Nanobody mutations against a PEGA domain-containing protein

The target is a PEGA domain-containing protein: MKKQYLLIWLLCLPLLSLAQQKEGRLQLSYAFTGIKEGYNHQEKVDLYLNDKLIYSGPAAAMDEKRAMDVSLPPGTWELRLESWEWYDEQWEAQTVANGYNIDAVWTSTIKVKKKKKLKIDLEFDIAQNEIREL

The starting nanobody, numbered sequentially like the target: QVQLVESGGGLVQPGGSLRLSCVASGFTFDVYLSNWFRQAPGKEREFVAGVRYGDGKTYYADSVKGRFTVSRDDAKNTVYLQMNSLKPEDTGVYYCKRYYWWPRDSLWGQGTQVTVSS

Here is the predicted structure of the unmutated complex.
């Protein structure tokens, strides 16, 4: 990771510098709904911050809820969450262009404040092709 | 037993129009999406347009937005691609693909040639 991101992830923050003690937190959870019989297969997500991959989730069936917890410096971040399906021995982005009933790509601009927690709960509705922040 | 057959391709001058059809024969499955793809010589097959059956929403590649329209006639089990303001870069073999809930599967057509040349 770049120097700035590496410092964010090492978690020695209270001992290294005062600025590093002042991180905020992002708790992001997501679940799929509207899953029809035969559609419940292996899925994973990739989370990007300012276009840099910072989290790649473990694969699991789509009907399993998952969450991630990330510590970040204060500031404004561009999030992108991409869902991928296991198909034909490879990972494939879950989009309409690839033959899925949803464009499972969610983007948002967030503001992280020091010593504050930001919680985002997402619903990916397969049947409606909608992504809802709960 | 189920087949998709594309038709309506041909030679057309730049600025012209063509209407492609994709007819499905055989058993009715629980279809949820029909997409059009195209492949130019020496290039990979690329997404062009699609239509969802649940809500009728349509999707377009940026290169064709405003010029192409996808539609369907469920009574005839047919999906159309209306192509207007055709350009030489639209030349290629056009394929339709259908996606089914049950069994979770998809089906390609054989393709129809579109050539845009003066």
């Amino acid at each position: 990771m770049k120097k700035q991101y590496l410092l964010i992830w090492l978690l020695c923050l209270p001992l290294l510098s005062l600025a590093q003690q002042k991180e905020g937190r992002l708790q992001l959870s997501y679940a799929f709904t509207g899953i029809k019989e035969g559609y419940n297969h292996q899925e994973k997500v990739d989370l990007y911050l300012n276009d840099k991959l910072i989290y790649s989730g473990p694969a699991a069936a789509m009907d399993e809820k998952r969450a991630m917890d990330v510590s970040l410096p204060p500031g404004t971040w561009e999030l992108r969450l991409e869902s991928w399906e296991w198909y034909d021995e490879q990972w494939e982005a879950q989009t309409v262009a690839n033959g899925y009933n949803i464009d499972a790509v969610w983007t948002s601009t967030i503001k992280v404040k020091k010593k504050k927690k930001l919680k985002i709960d997402l619903e990916f509705d397969i049947a409606q092709n909608e992504i809802r922040e709960l | 037993q189920v087949q998709l057959v594309e038709s309506g391709g041909g030679l057309v001058q730049p600025g012209g129009s063509l209407r492609l059809s994709c007819v499905a024969s055989g058993f009715t499955f629980d279809v949820y999406l029909s997409n059009w793809f195209r492949q130019a010589p020496g290039k990979e097959r690329e997404f062009v347009a699609g239509v969802r059956y649940g809500d009728g929403k349509t999707y377009y590649a940026d290169s064709v937005k405003g010029r192409f329209t996808v539609s369907r006639d469920d009574a005839k089990n047919t999906v159309y691609l209306q192509m207007n303001s055709l350009k030489p870069e639209d030349t290629g073999v056009y394929y339709c693909k259908r996606y089914y809930w049950w069994p979770r599967d998809s089906l390609w057509g054989q393709g129809t040639q579109v050539t845009v040349s003066s």

All structures and effects on binding described here come from computation rather than measurement.

The mutation p.Leu33Val is predicted to diminish binding greatly. In the starting design, Leu33 of the binder's CDR1 rests against target Val96 and Gly99, but the valine mutant cannot be placed reliably on the target. Valine is shorter and branches nearer the backbone, so it may fail to reach this surface.

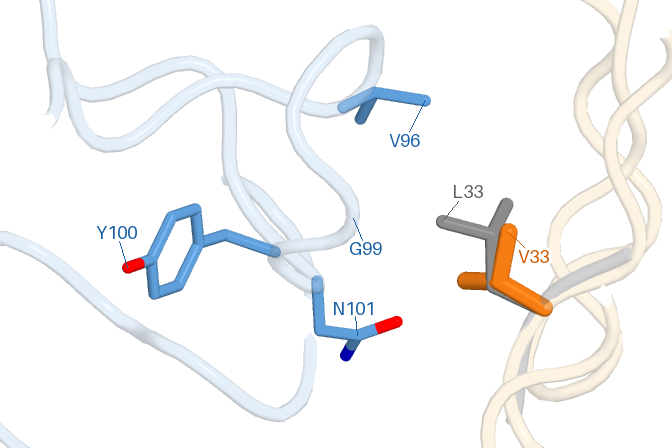
The p.Leu33Val mutant laid onto the earlier pose, with the old side chain gray, the new one orange, and target Val96, Gly99, Tyr100 and Asn101 blue. Here and below, any dashes link polar atoms that lie close in one sampled model; the text counts only contacts that most of the models share.

The mutant p.Phe29Ser/p.Tyr100Arg is a better predicted binder and becomes the incumbent, the design on which further mutants are built. Neither position holds a steady target contact before or after, so the effect is presumably indirect. Binder Arg52 gains hydrogen bonds to the target backbone at Ile126 and Ala127, as does binder Lys57 at Asn129.

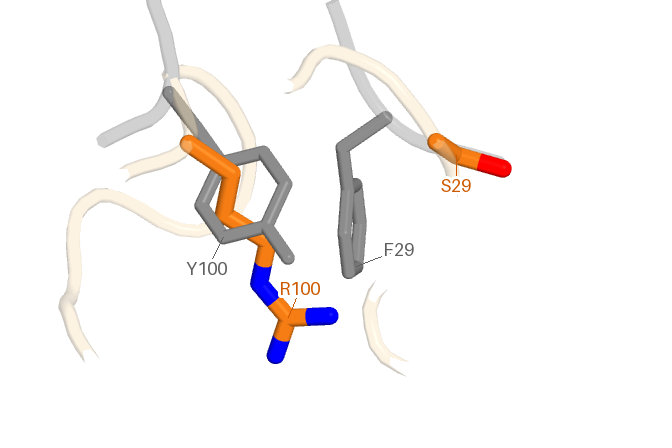
The p.Phe29Ser/p.Tyr100Arg mutations, with no target residue near enough to draw.

With p.Asp55Asn, predicted binding diminishes. Both side chains only graze target Gln128, but binder Arg52 loses its hydrogen bond to the backbone of target Ile126. The negative charge of aspartate may help position that nearby arginine in CDR2.

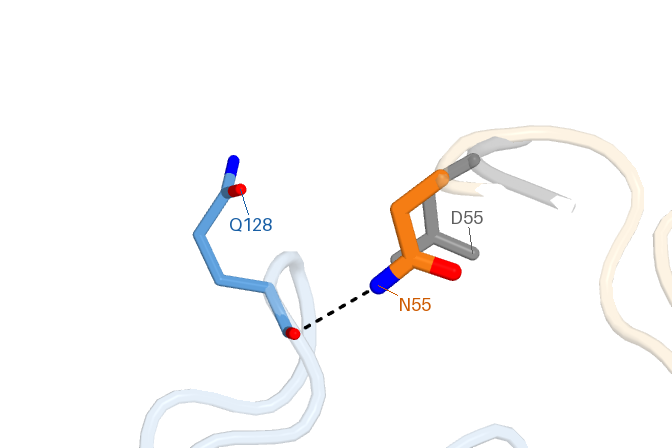
The p.Asp55Asn mutation beside target Gln128.

The pair p.Asn35Ile/p.Arg52Tyr makes a far poorer predicted binder, with no dependable bound arrangement. In the incumbent, Asn35 hydrogen-bonds to the target backbone at Val96, and Arg52 does so at Asn101, Ile126 and Ala127. An isoleucine side chain cannot form such bonds, and tyrosine has fewer donors than arginine, so either mutation could be responsible.

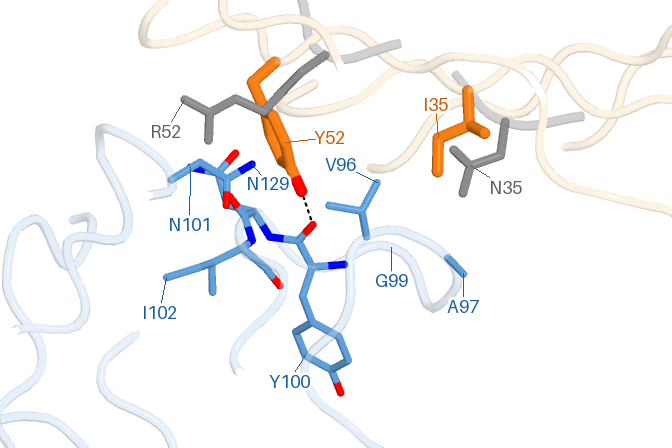
The p.Asn35Ile/p.Arg52Tyr mutations near target Val96, Asn101 and Asn129.

In CDR3, p.Trp102Asn is predicted to diminish binding. The tryptophan has no lasting contact, whereas asparagine lies against target Tyr39. Binder Pro103 now meets target Gly99 and Tyr100, binder Arg104 trades target Tyr39 for Tyr87, and binder Trp101 leaves target Asn101. The rearrangement apparently costs more than its new contacts return.

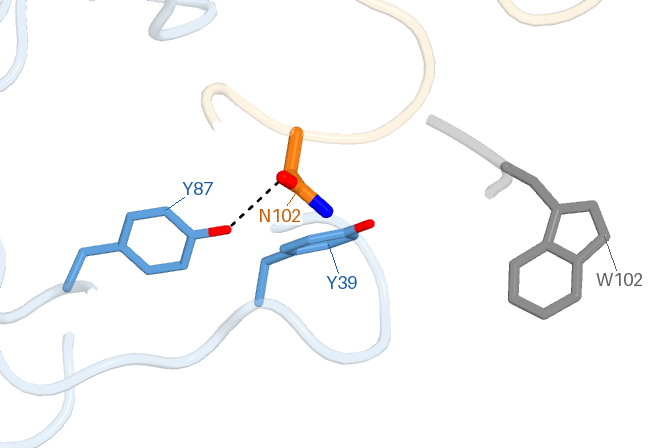
The p.Trp102Asn mutation by target Tyr39 and Tyr87, with the old binder laid onto the new pose.

The mutant p.Leu33Ala is a much poorer predicted binder. Leucine's packing against target Val96 and Gly99 gives way to an uncertain placement of the whole nanobody. Together with the valine result, this suggests that being nonpolar is not enough: glycine has no side chain to offer, so the binder must supply the reach.

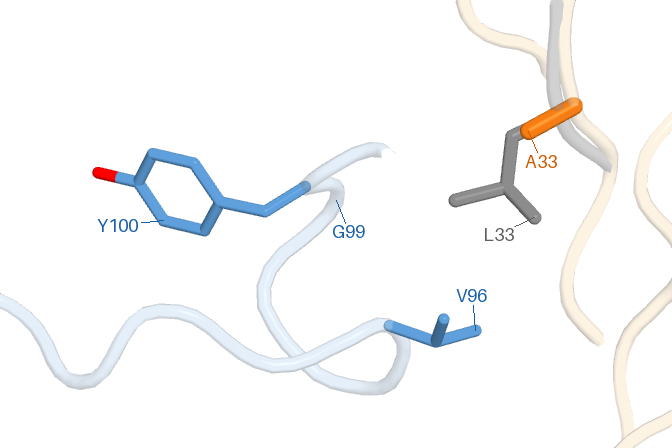
The p.Leu33Ala mutant laid onto the earlier pose, beside target Val96, Gly99 and Tyr100.

Combining p.Gly54Asp/p.Asp55Asn/p.Tyr99Phe/p.Trp101Leu sharply diminishes predicted binding, and no convincing complex emerges. In the incumbent, Tyr99 covers target Gly99, while Trp101 spreads across target Lys36, Tyr39 and Asn101. Losing that broad indole ring is a plausible cause, but p.Asp55Asn is already unfavorable alone and the other effects cannot be separated.

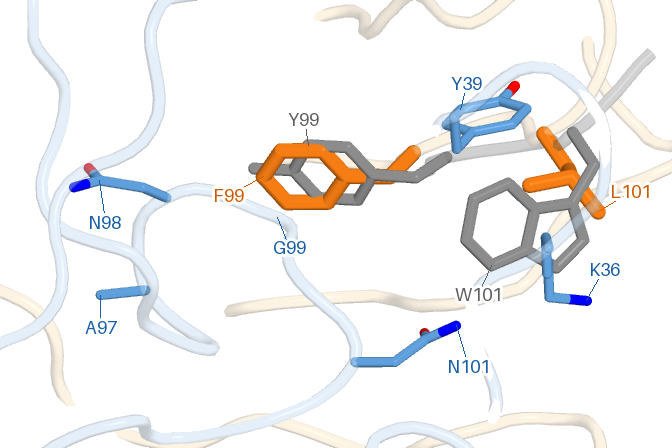
The p.Tyr99Phe/p.Trp101Leu mutations near target Lys36, Tyr39, Gly99 and Asn101.

The CDR1 mutation p.Tyr32Asn is predicted to diminish binding greatly. Binder Tyr32 hydrogen-bonds to the backbone of target Gly99, and the mutant finds no trustworthy position. Asparagine can also form hydrogen bonds, but it may be too short here, with no accompanying mutation to compensate.

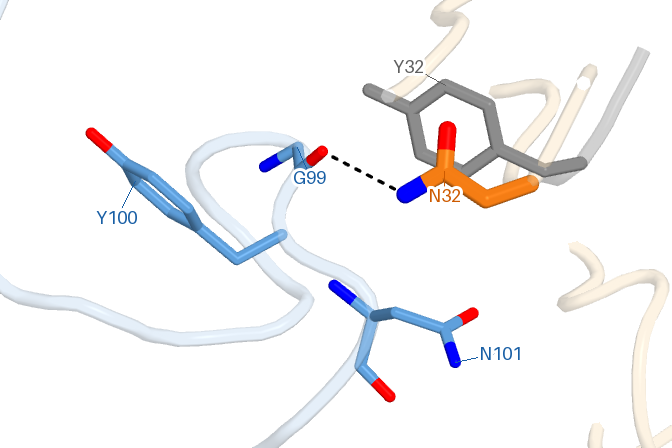
The p.Tyr32Asn mutation beside target Gly99, Tyr100 and Asn101.

With p.Lys57Gly/p.Tyr59Phe, predicted binding is essentially unchanged, and the incumbent stays. Glycine gives up lysine's hydrogen bonds to the target backbone at Gln128 and Asn129, and binder Arg52 loses its bond to target Ile126. Phenylalanine lacks tyrosine's bond to target Asn129 but still sits against Val96 and Asp103. The ring's packing seems to matter more than these polar contacts.

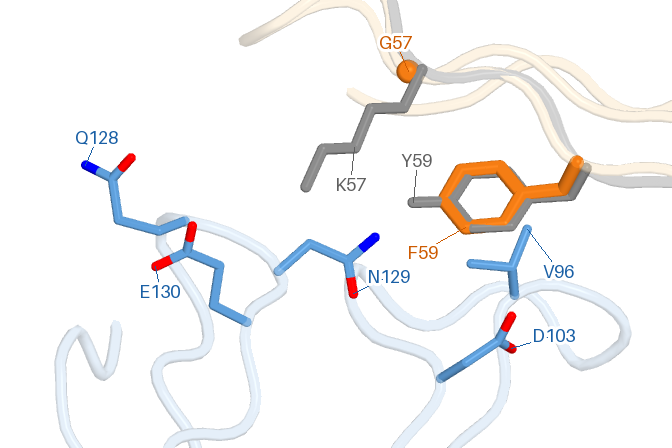
The p.Lys57Gly/p.Tyr59Phe mutations near target Val96, Asp103, Gln128 and Asn129.

The CDR2 mutation p.Arg52Ile is predicted to boost binding and joins the incumbent. Isoleucine gives up all of arginine's hydrogen bonds but remains against target Asn101, while binder Asp55 and Lys57 gain hydrogen bonds to target Asn129. A compact nonpolar side chain may be cheaper to bury than a flexible, charged one, which must shed water and lose mobility.

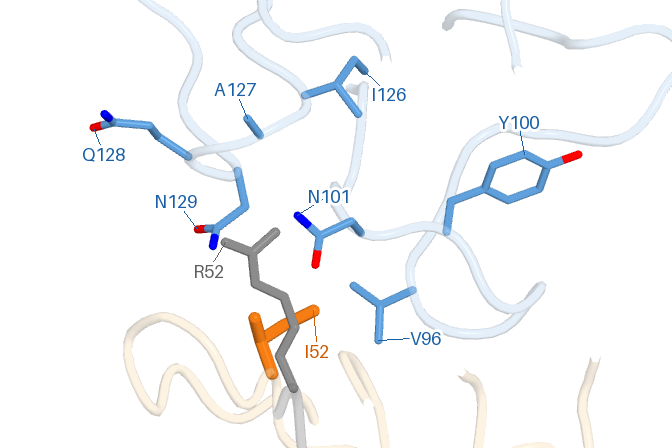
The p.Arg52Ile mutation among target Val96, Asn101, Ile126, Ala127 and Asn129.

The mutant p.Tyr32Leu/p.Ile52Asn/p.Asp55Tyr/p.Tyr59Val is a far poorer predicted binder and cannot be placed with confidence. It alters the residues meeting target Gly99, Asn101, Asn129, Val96 and Asp103 all at once. Making binder position 52 polar or removing the ring at 59 could each hurt, but no single cause is isolated.

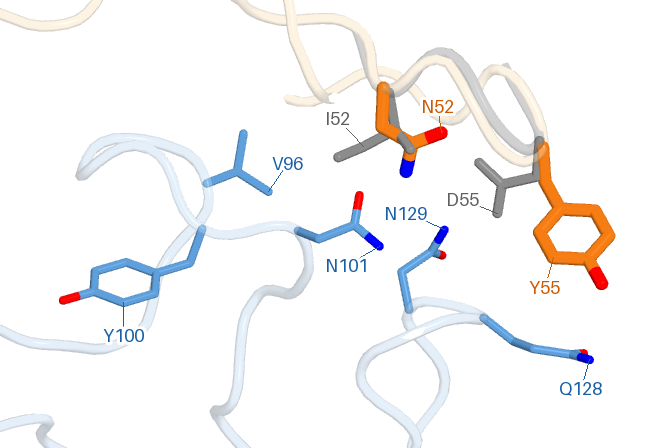
The p.Ile52Asn/p.Asp55Tyr mutations by target Asn101, Gln128 and Asn129, with the mutant laid onto the earlier pose.

For p.Ser29Phe/p.Leu33Ala/p.Ile52Arg/p.Tyr99Gly, predicted binding diminishes steeply and the complex is poorly defined. Besides restoring the starting residues at 29 and 52, this cuts back binder Leu33 and Tyr99, which both cover target Gly99. Given its earlier effect alone, p.Leu33Ala may be explanation enough.

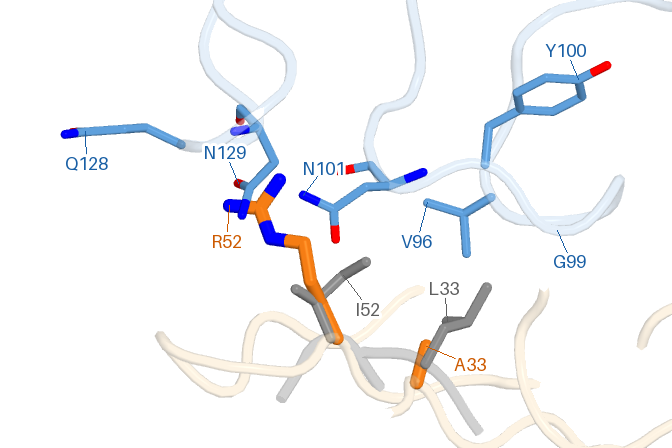
The p.Leu33Ala/p.Ile52Arg mutations by target Val96, Gly99 and Asn101, with the mutant laid onto the earlier pose.

The pair p.Tyr59Met/p.Trp102Lys gives a poorer predicted binder. Methionine keeps tyrosine's contacts with target Val96 and Asp103, binder position 102 still has no steady partner, and framework Phe47 gains contact with target Val96. These contacts do not explain the decline.

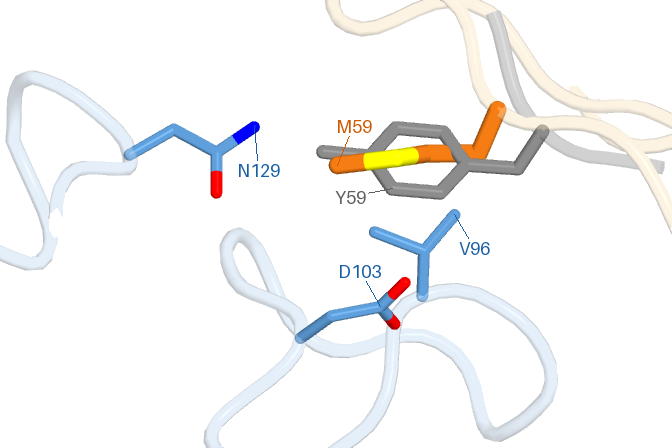
The p.Tyr59Met mutation beside target Val96, Asp103 and Asn129.

Introducing p.Leu33Thr/p.Asp55Gly is predicted to diminish binding greatly. Threonine still touches target Gly99 but no longer Val96, and glycine drops the hydrogen bond to target Asn129. Binder Tyr32 also leaves target Gly99 and Asn101. New contacts, including a salt bridge from binder Arg104 to target Glu92, do not compensate. This again fits a need for leucine's reach, though p.Asp55Gly may contribute.

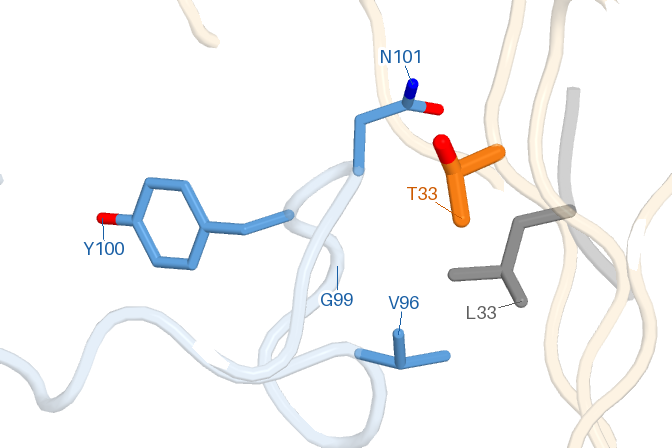
The p.Leu33Thr mutation beside target Val96, Gly99, Tyr100 and Asn101.

The mutant p.Tyr32Asp/p.Gly54Val/p.Arg100Trp/p.Trp102Asn is a better predicted binder and becomes the incumbent. On the binder, Asp32 loses tyrosine's bond to target Gly99 and only brushes target Asn101, and Trp100 has no steady contact. However, Val54 now rests on target Gln128, and Asn102 both packs against and hydrogen-bonds to target Tyr39. Binder Trp101 extends to target Ile126 and Ala127, while binder Lys57 loses its bonds to target Asn129.

The added packing may outweigh the lost hydrogen bonds, though no mutation can take sole credit. Both p.Trp102Asn and a different replacement of binder Tyr32 are unfavorable alone in an earlier incumbent, so context appears to matter.

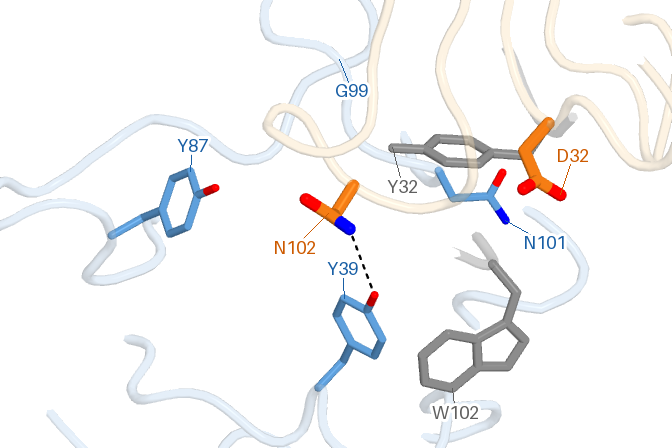
The p.Tyr32Asp/p.Trp102Asn mutations by target Tyr39, Tyr87, Gly99 and Asn101, with the old binder laid onto the new pose.

With p.Ile52Arg/p.Val54Ser/p.Tyr99Ser/p.Trp101Gly, predicted binding diminishes greatly, and no reliable fit is found. The binder loses the rings that cover target Gly99 and the patch of Lys36, Tyr39, Asn101, Ile126 and Ala127. Its nonpolar residues facing target Val96 and Gln128 also turn polar. Widespread loss of packing is the likely cause.

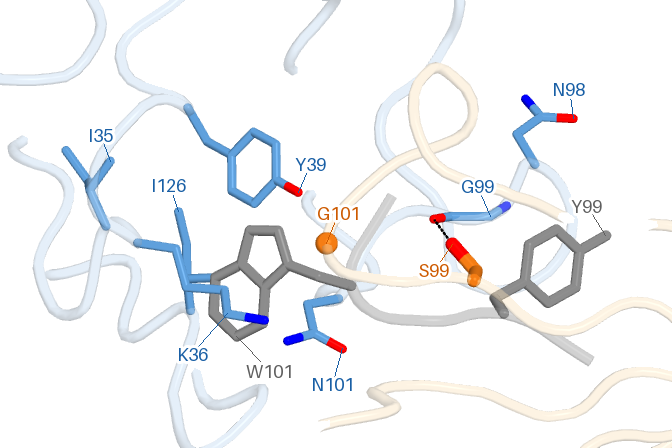
The p.Tyr99Ser/p.Trp101Gly mutations near target Lys36, Tyr39, Gly99, Asn101 and Ile126.

The mutant p.Ile52Phe/p.Lys57Asp/p.Tyr59Leu/p.Asn102His is a much poorer predicted binder, with its placement unresolved. Binder Ile52 and Tyr59 both meet target Val96 and Asn129, and reshaping them together may spoil that fit. Histidine may also fail to reproduce asparagine's hydrogen bond to target Tyr39.

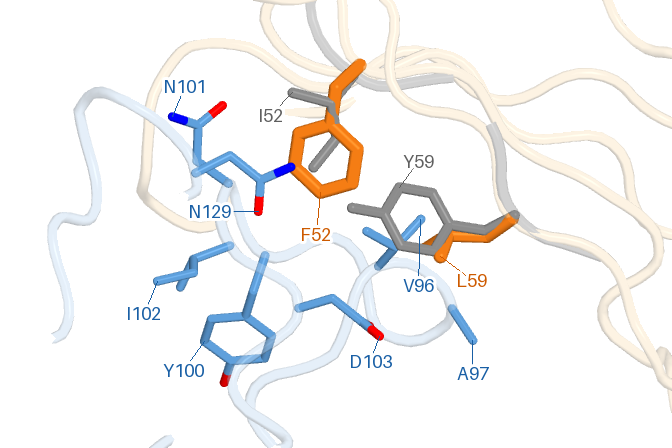
The p.Ile52Phe/p.Tyr59Leu mutations by target Val96, Asp103 and Asn129, with the mutant laid onto the earlier pose.

The best design overall carries p.Phe29Ser/p.Tyr32Asp/p.Arg52Ile/p.Gly54Val/p.Tyr100Trp/p.Trp102Asn. It is a far better predicted binder than the start, with a confidently modelled interface.

Its sequence is: QVQLVESGGGLVQPGGSLRLSCVASGFTSDVDLSNWFRQAPGKEREFVAGVIYVDGKTYYADSVKGRFTVSRDDAKNTVYLQMNSLKPEDTGVYYCKRYWWNPRDSLWGQGTQVTVSS

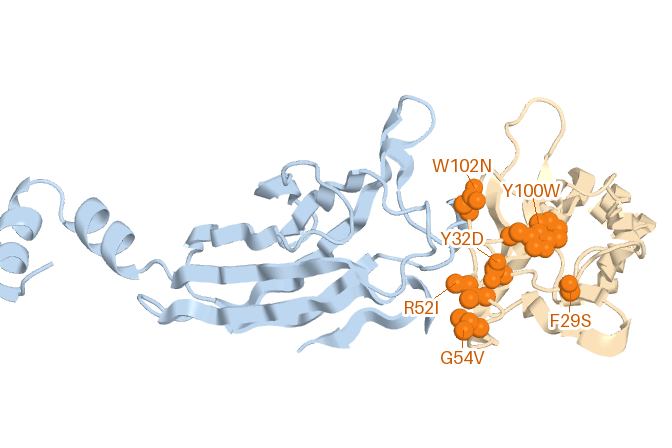
The whole final complex, with the target pale blue, the binder pale orange, and side chains that differ from the start as orange spheres.

Against this target, the predictions favor close coverage of the stretch from Val96 to Gly99. Binder Leu33 has the clearest support there, accompanied by aromatic Phe47, Tyr59 and Tyr99 and a hydrogen bond from Asn35 to the target backbone. In CDR2 they favor isoleucine over arginine at 52 and appear to accept either tyrosine or phenylalanine at 59, while Val54 and Asp55 meet target Gln128 and Asn129. In CDR3, the favored arrangement has a broad tryptophan at 101, Asn102 against target Tyr39, and Pro103 and Arg104 against target Tyr87. Support for most of these roles comes from modelled contacts or grouped mutations.

The predictions argue against shortening binder Leu33 and, less directly, against removing the rings at 59, 99 and 101 or replacing Asn35 or Asp55. They favor small polar residues at binder positions 32 and 102 only as part of the combination with Val54 and Trp100, so that set is best kept together.